Engineer: The binder covers a mostly helical surface, with exposed aromatic and aliphatic side chains flanked by charged ones, on a phage integrase SAM-like domain-containing protein from Zunongwangia.

The target sequence is MKNGTQTFRMKYEQPNIGNNTISVIEGNAHDWFQKLEIIDFELLLYKSYLQDQNSGKVGCEKKAINSLISYICQHIEQNKFHLRTCLYYKNRVSKIRECDDMECEQIYMDAHSLFKKRLQDHFIKVKRLKHQIIAKTVAYSGIKID

The starting 67-residue minibinder is MIEEIAELLLKIKSSDDKEGVAEELIEKVKKEKDPGLRKALARQVDPFLLRKGVSYETRKKLRKIAE

Backbone model:
Amino acid sequence: MKNGTQTFRMKYEQPNIGNNTISVIEGNAHDWFQKLEIIDFELLLYKSYLQDQNSGKVGCEKKAINSLISYICQHIEQNKFHLRTCLYYKNRVSKIRECDDMECEQIYMDAHSLFKKRLQDHFIKVKRLKHQIIAKTVAYSGIKID
Amino acid sequence: MIEEIAELLLKIKSSDDKEGVAEELIEKVKKEKDPGLRKALARQVDPFLLRKGVSYETRKKLRKIAE
Repeated sequence: MKNGTQTFRMKYEQPNIGNNTISVIEGNAHDWFQKLEIIDFELLLYKSYLQDQNSGKVGCEKKAINSLISYICQHIEQNKFHLRTCLYYKNRVSKIRECDDMECEQIYMDAHSLFKKRLQDHFIKVKRLKHQIIAKTVAYSGIKID
Repeated sequence: MIEEIAELLLKIKSSDDKEGVAEELIEKVKKEKDPGLRKALARQVDPFLLRKGVSYETRKKLRKIAE
């Protein structure tokens, strides 16, 4: 009889640690999704801005800006992948509450750790791209791109 | 400034005063001195404000910059 001695009343008598842990995980997914939405906005902005600037240029300068635009597009696509994956994860993370055993819970916790690592790696790459954009543009008109 | 604009876009999602946040956001866009970046910002922001139900009169200011 699995959990027979710990029925519905266990939820009302349990420490909030289990619920707090799930809430933290759900909050992380929300925060990651919001950060990915910010990155999508920023990368599309940089792309649009550079495309407009490049329309009046020729030769080596145009080629260099086109290479940067292509690199931004690659990150836009990678970020869109993470947006889709993060949304999928967000929608599934509450199902931890439906787990009957530790193996089920561990599957979700392992997925969370892997996803966190993948997103952190992606965020580092985007930060590096932002530095490259600043370094290669003359957009120092008193405005910082952070 | 771009990060501040993005943060205001996130704030407007949950704000009780969407028009007030939108006005603050538009003022930040106006302060961008690079005309090309200012136009790009306006073009990026306008569709978001429309989806959040910001009034036409408020968005009109932004759409003029985007043109």

Analyst: Every structure and outcome here is computed, and none rests on a binding measurement. The binder's first and third helices lie across the target's I38, F41, L45 and Y49.

Engineer: What happens with binder changes E3D, L10A, L37E and Q44D? E3 grazes target E42, L10 meets target Q34 and I38, and L37 covers target L45 and Y49. Q44 rests against target F41, L44 and L45, hydrogen-bonding to the F41 backbone.

Analyst: The variant ranks far worse, with no reliable placement. Two new carboxylates facing nonpolar surface could be costly, though no change is isolated.

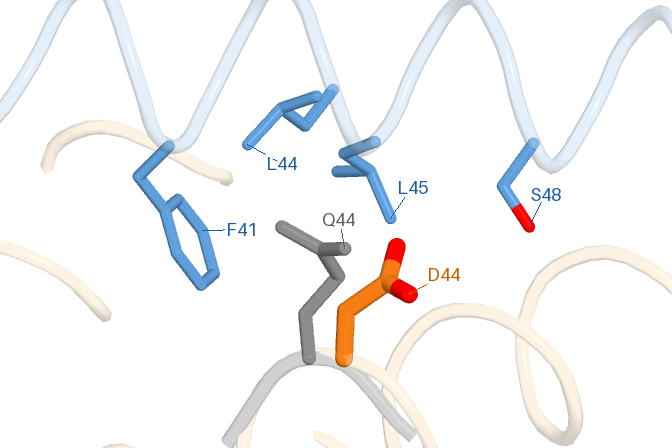
Q44D laid onto the earlier pose near target F41, L44 and L45, with the old side chain gray, the new one orange and target residues blue. Throughout, dashed lines are the polar contacts of just the one model drawn; the text counts only contacts that most of the models share.

Engineer: What about R43Y? Binder R43 forms a salt bridge with target D52.

Analyst: The ranking is essentially unchanged. Tyrosine finds no lasting partner, so the bridge seems dispensable. The start remains the best design so far.

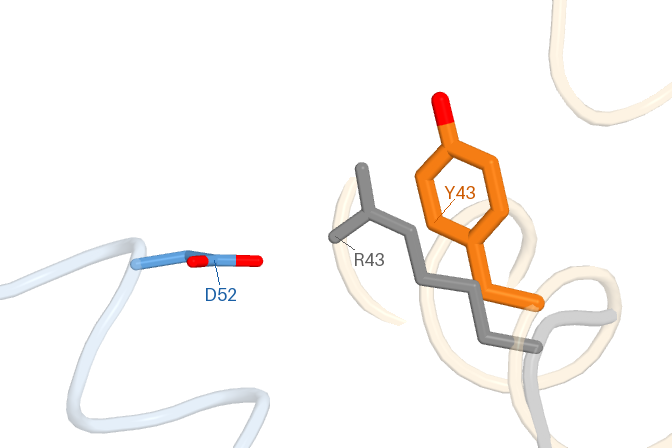
R43Y beside target D52.

Engineer: And E3D, K13H, E32L and L41I? Binder E3 brushes target E42, K13 pairs with target E37, E32 has no regular partner, and L41 touches target F41 and L45.

Analyst: A large predicted loss, and the binding geometry becomes uncertain. Losing the lysine's charge or reshaping the leucine might contribute.

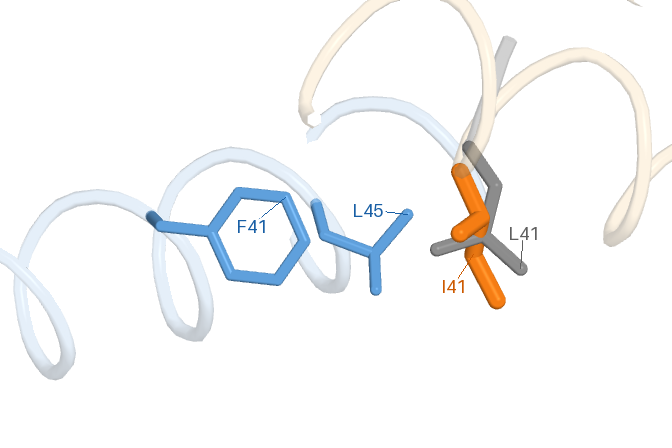
L41I near target F41 and L45.

Engineer: How does L37A fare alone? That leucine lies against target L45 and Y49.

Analyst: It is predicted to weaken binding greatly, leaving no dependable pose. Alanine is probably too short to cover this hydrophobic patch.

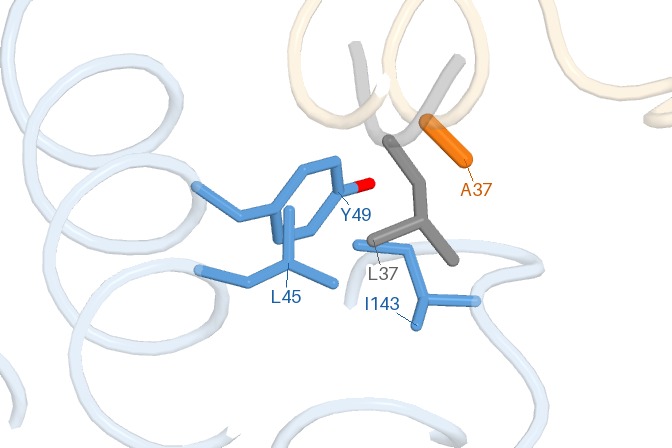
L37A near target L45, Y49 and I143.

Engineer: What of K13R with L41Y? Binder K13 bridges to target E37, and L41 contacts target F41 and L45.

Analyst: The calculation strongly disfavors the pair. Arginine keeps the bridge, while tyrosine touches target L45 but loses F41. The ring may fit poorly, although either change could be responsible.

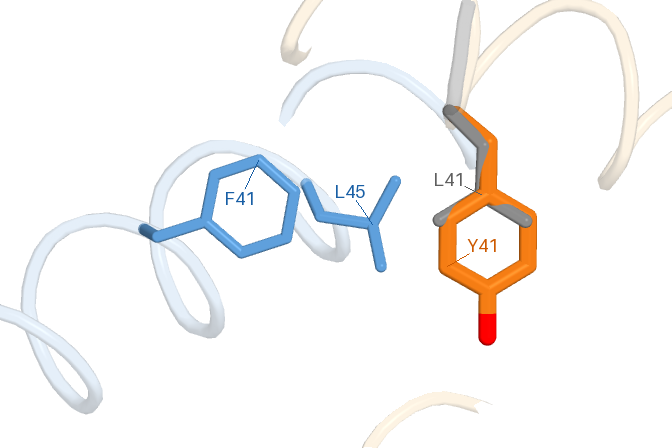
L41Y beside target F41 and L45.

Engineer: And E3R, at the glutamate that skims target E42?

Analyst: That ranks better and becomes the best design so far. The arginine sits near target K130, also positive, which doesn't explain a gain. Removing a negative charge near target E42 and D146 may be what helps.

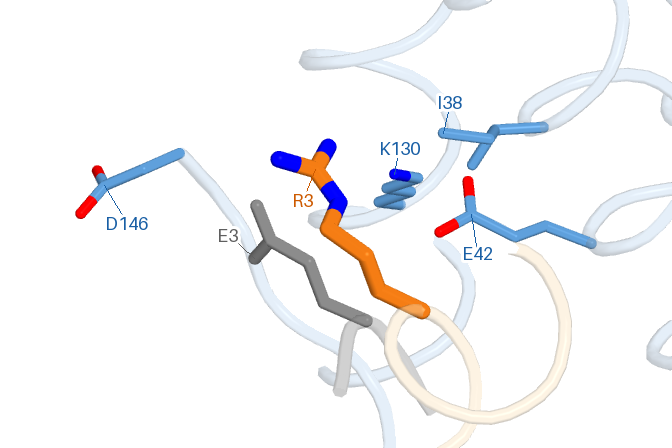
E3R among target I38, E42, K130 and D146.

Engineer: What do D34N and F48M do? Binder D34, in a loop, touches and hydrogen-bonds to target Y49, while F48 has no consistent contact.

Analyst: Together they are computed to be favorable, and both carry forward. Asparagine keeps the loop's contacts and methionine reaches target F41, though binder K13 loses its salt bridge. The flexible methionine may cover the ring better, but the credit can't be divided.

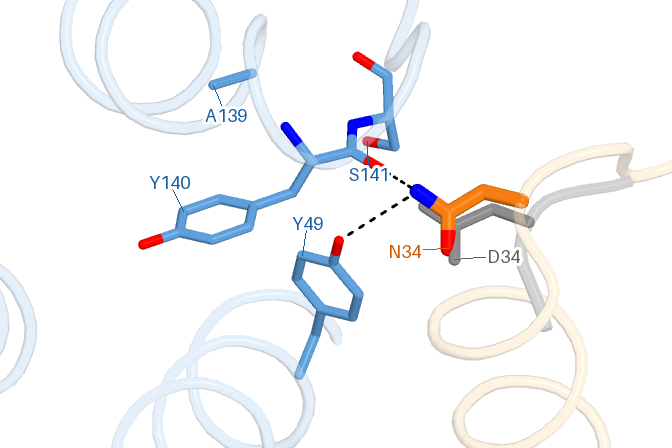
D34N near target Y49, Y140 and S141.

Engineer: What about I2M and N34F? Binder I2 spans target F41, E42, L45 and Y46, and N34 hydrogen-bonds to target Y49.

Analyst: This variant ranks worse. Methionine retains only target L45, and phenylalanine, unable to make the hydrogen bond, moves to target S141. Either loss could matter.

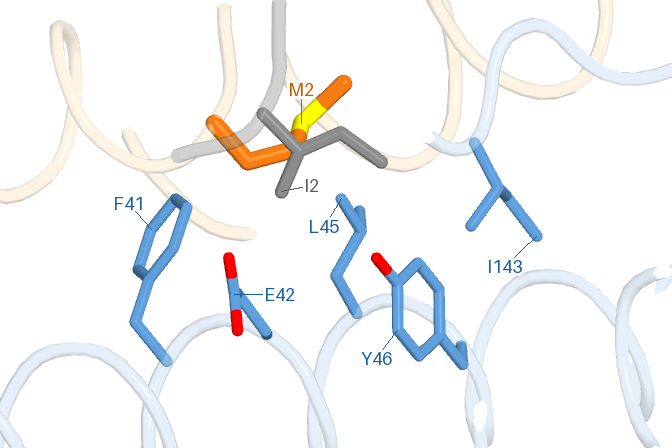
I2M near target F41, E42, L45 and Y46.

Engineer: Take E7A, L9V, L10I and L37M. On the target, E7 grazes I38, L9 meets F41, L10 touches Q34, E37 and I38, and L37 covers L45 and Y49.

Analyst: The calculation is indifferent, so none is kept. Alanine loses contact and valine scarcely reaches target F41, but isoleucine holds target E37 and I38, and methionine keeps the leucine's partners. Enough nonpolar coverage apparently survives.

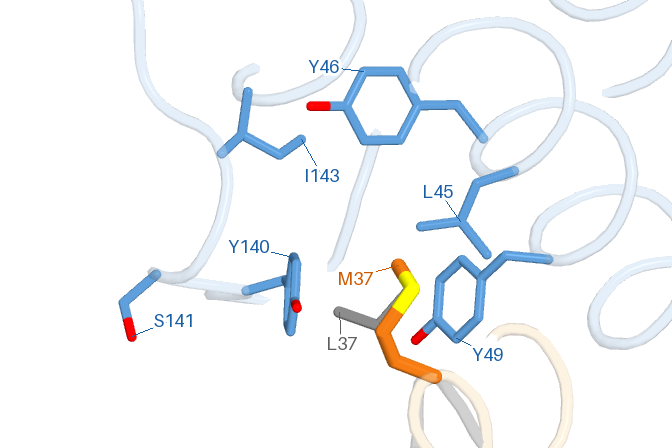
L37M near target L45, Y46 and Y49.

Engineer: And I2A, R3F, L9I and Q44R? Binder I2 spans target F41, E42, L45 and Y46, R3 is near target K130, and L9 meets target F41. Q44 touches target F41, L44 and L45, with hydrogen bonds to the backbone.

Analyst: They are computed to be very unfavorable. Phenylalanine finds target I38 and isoleucine keeps F41, but alanine hardly reaches its partners and arginine loses the backbone bonds. Those two losses are plausible causes.

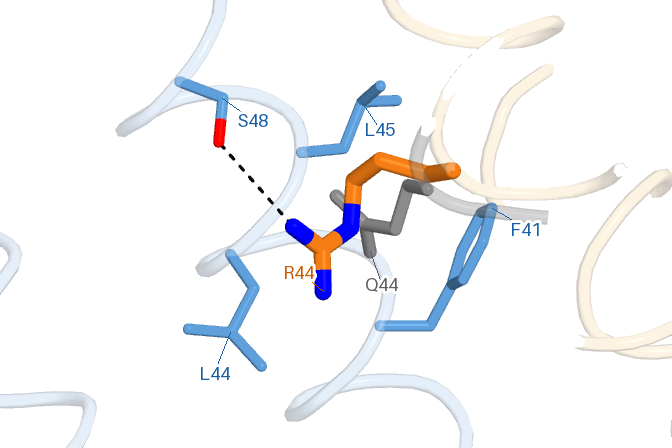
Q44R near target F41, L44 and L45.

Engineer: How about I2L, L37I, L41M and V45I? Binder I2 has those same partners, L37 covers target L45 and Y49, and L41 and V45 touch target F41, with L41 also reaching L45.

Analyst: The set is predicted to weaken binding. Most contacts persist and binder I37 adds target Y46, but methionine loses target F41. Shape may matter even among similar hydrophobic residues.

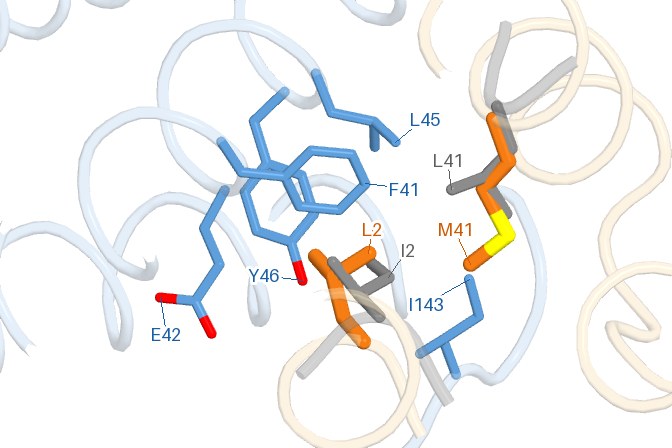
I2L and L41M near target F41, E42, L45 and Y46.

Engineer: What of L9F with L41A? Both leucines contact target F41, and L41 also touches target L45.

Analyst: There is no clear predicted gain or loss, and neither is retained. Phenylalanine stays on target F41, alanine keeps only L45, and binder K13 regains its bridge. The larger residue may compensate for the smaller.

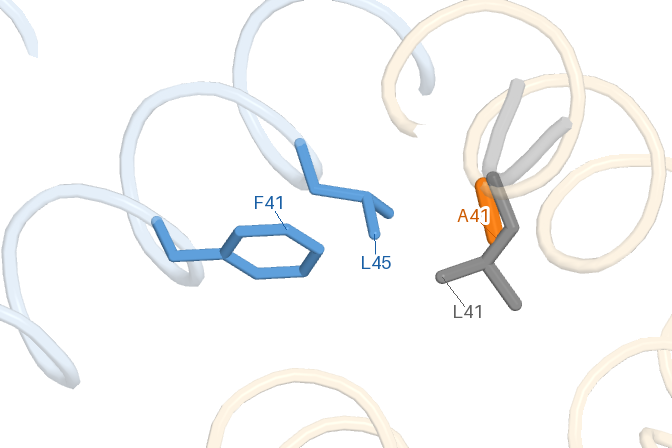
L41A beside target F41 and L45.

Engineer: And R3A with A6G? Binder R3 lies near target K130, and A6 sits against target I38 and F41.

Analyst: They rank about level with the best design so far, which stands. Both new residues make only glancing contacts. That fits the idea that position 3 benefits more from losing glutamate than from having arginine.

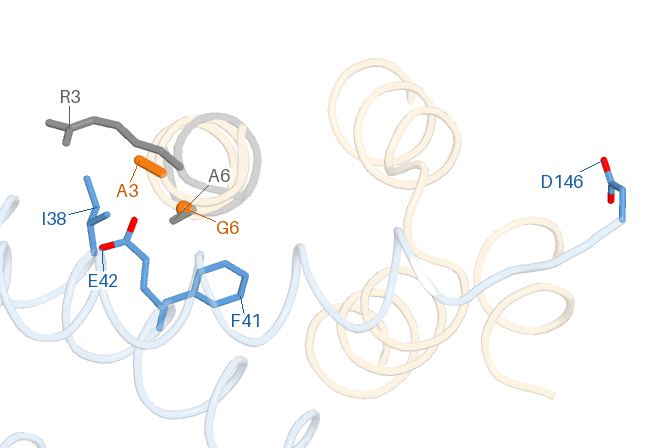
R3A and A6G near target I38, F41 and E42.

Engineer: What about R3Q, E7P, L10I and Q44W? On the target, R3 neighbors K130, E7 brushes I38, L10 touches Q34, E37 and I38, and Q44 lies against F41, L44 and L45, with backbone hydrogen bonds.

Analyst: The variant ranks far worse and cannot be placed with confidence. Proline within a helix and bulky tryptophan in a close-fitting site are both suspects.

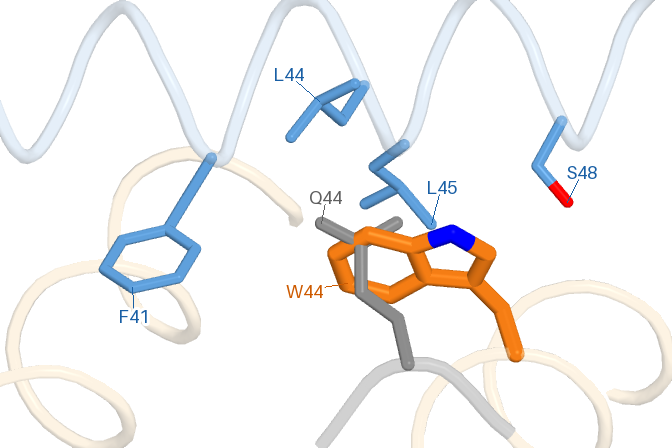
Q44W near target F41, L44, L45 and S48.

Engineer: How does A40N do? That third-helix alanine rests against target Y49.

Analyst: It is heavily disfavored by the calculation. Asparagine hydrogen-bonds to target S48 and D52 but leaves Y49, and binder Q44 loses target L44 and its bond to the F41 backbone. The new bonds seem to come at the expense of the neighboring fit.

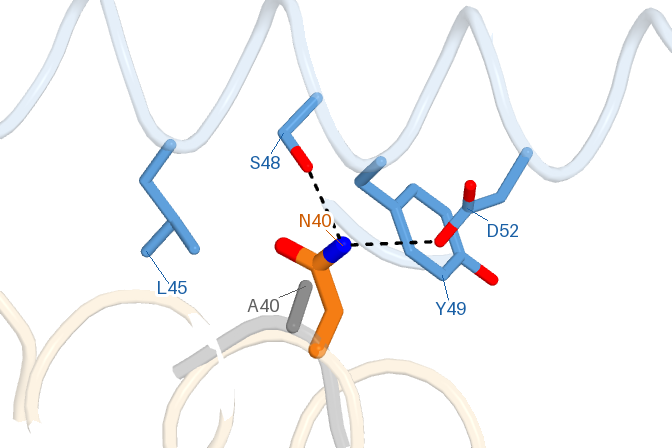
A40N near target S48, Y49 and D52.

Engineer: And L37M by itself, replacing the leucine on target L45 and Y49?

Analyst: The ranking hardly moves, so leucine stays. Methionine keeps both partners and adds target Y140. Unlike alanine, it appears long enough for the patch.

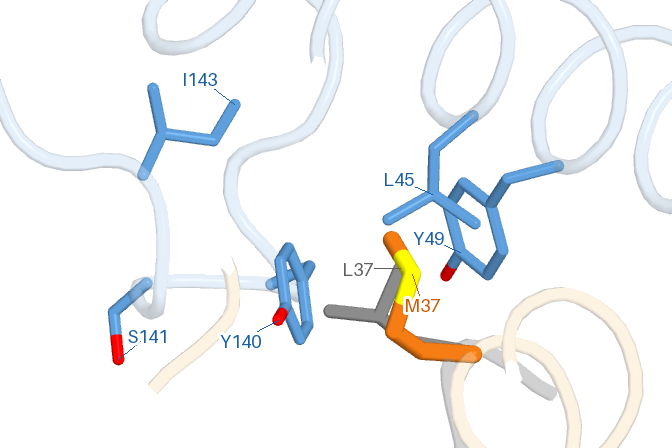
L37M near target L45, Y49 and Y140.

Engineer: What about L10V, G36P, A40N and Q44T? On the target, L10 touches Q34, E37 and I38, G36 skims Y49 and Q53, and A40 meets Y49. Q44 contacts target F41, L44 and L45, with its backbone bonds.

Analyst: A predicted gain, and all four enter the best design so far. Valine touches target E37, I38 and F41, while proline makes only light contact. Asparagine lies against target Y49 and hydrogen-bonds to S48 and the backbone of both. Threonine meets target L45 and also bonds to S48. Since A40N alone ranked far worse, the shorter threonine may make room for it, or proline may steady the start of the helix.

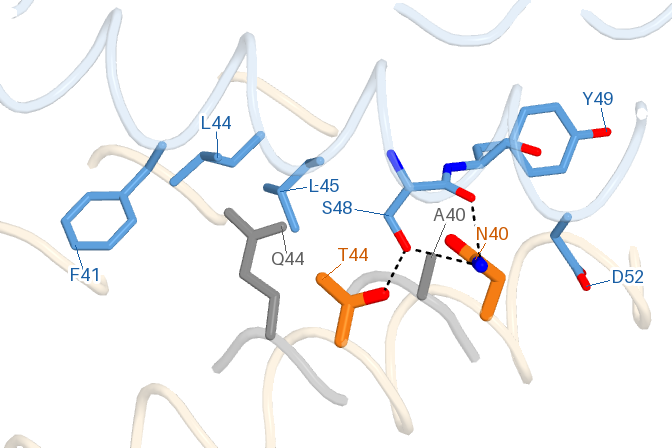
Q44T and A40N near target L45, S48 and Y49.

Engineer: And R3L, E7F, K13R and L41V? On the target, R3 now touches E42, E7 meets I38, K13 again pairs with E37, and L41 just reaches L45.

Analyst: These are predicted to weaken binding substantially. The pose shifts, and binder I2 loses target E42 and Y46. Leucine only grazes target E42, phenylalanine meets I38 and valine meets L45. Arginine keeps the bridge but approaches the positive target K90. Repulsion or the shift may contribute, though no single change can be blamed.

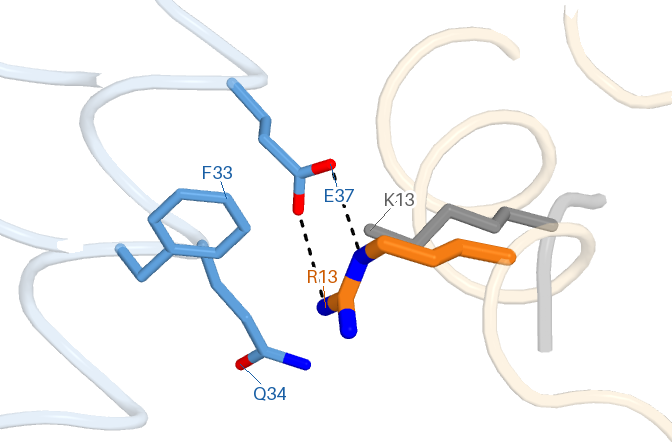
K13R near target F33, Q34 and E37.

Engineer: Which design is best overall?

Analyst: The one carrying E3R, L10V, D34N, G36P, A40N, Q44T and F48M. It ranks far better than the start, with a confidently predicted interface.

Its sequence is MIREIAELLVKIKSSDDKEGVAEELIEKVKKEKNPPLRKNLARTVDPMLLRKGVSYETRKKLRKIAE

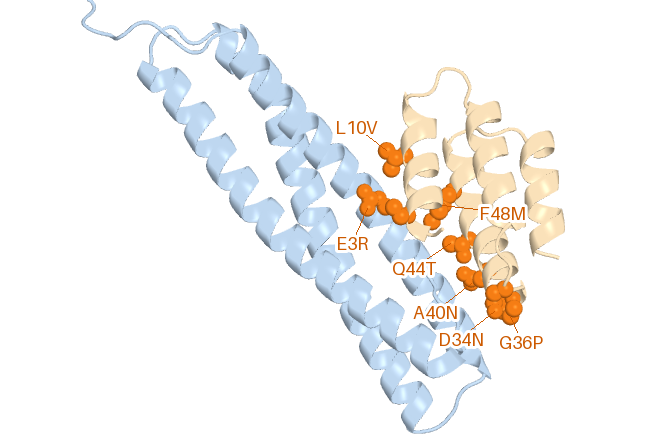
The final complex, with the target pale blue, the binder pale orange and side chains that differ from the start as orange spheres.

Engineer: So what does this target want from a binder?

Analyst: The predictions favor nonpolar coverage of target I38, F41, L45 and Y49. Binder I2, I5, A6, L9 and V10 provide it from the first helix, and L37 and M48 from the third. Position 37 needs a long hydrophobic side chain, leucine or methionine, and alanine is strongly disfavored there.

At the edges, the predictions favor arginine over glutamate at binder position 3, and the best design keeps K13 opposite target E37. Binder N40 and T44 hydrogen-bond to target S48, but that asparagine is favored only with its accompanying changes. Variants with charged or bulky residues at binder position 44, replacements for I2 or K13, or a proline at position 7 all rank worse, although each carries other changes too.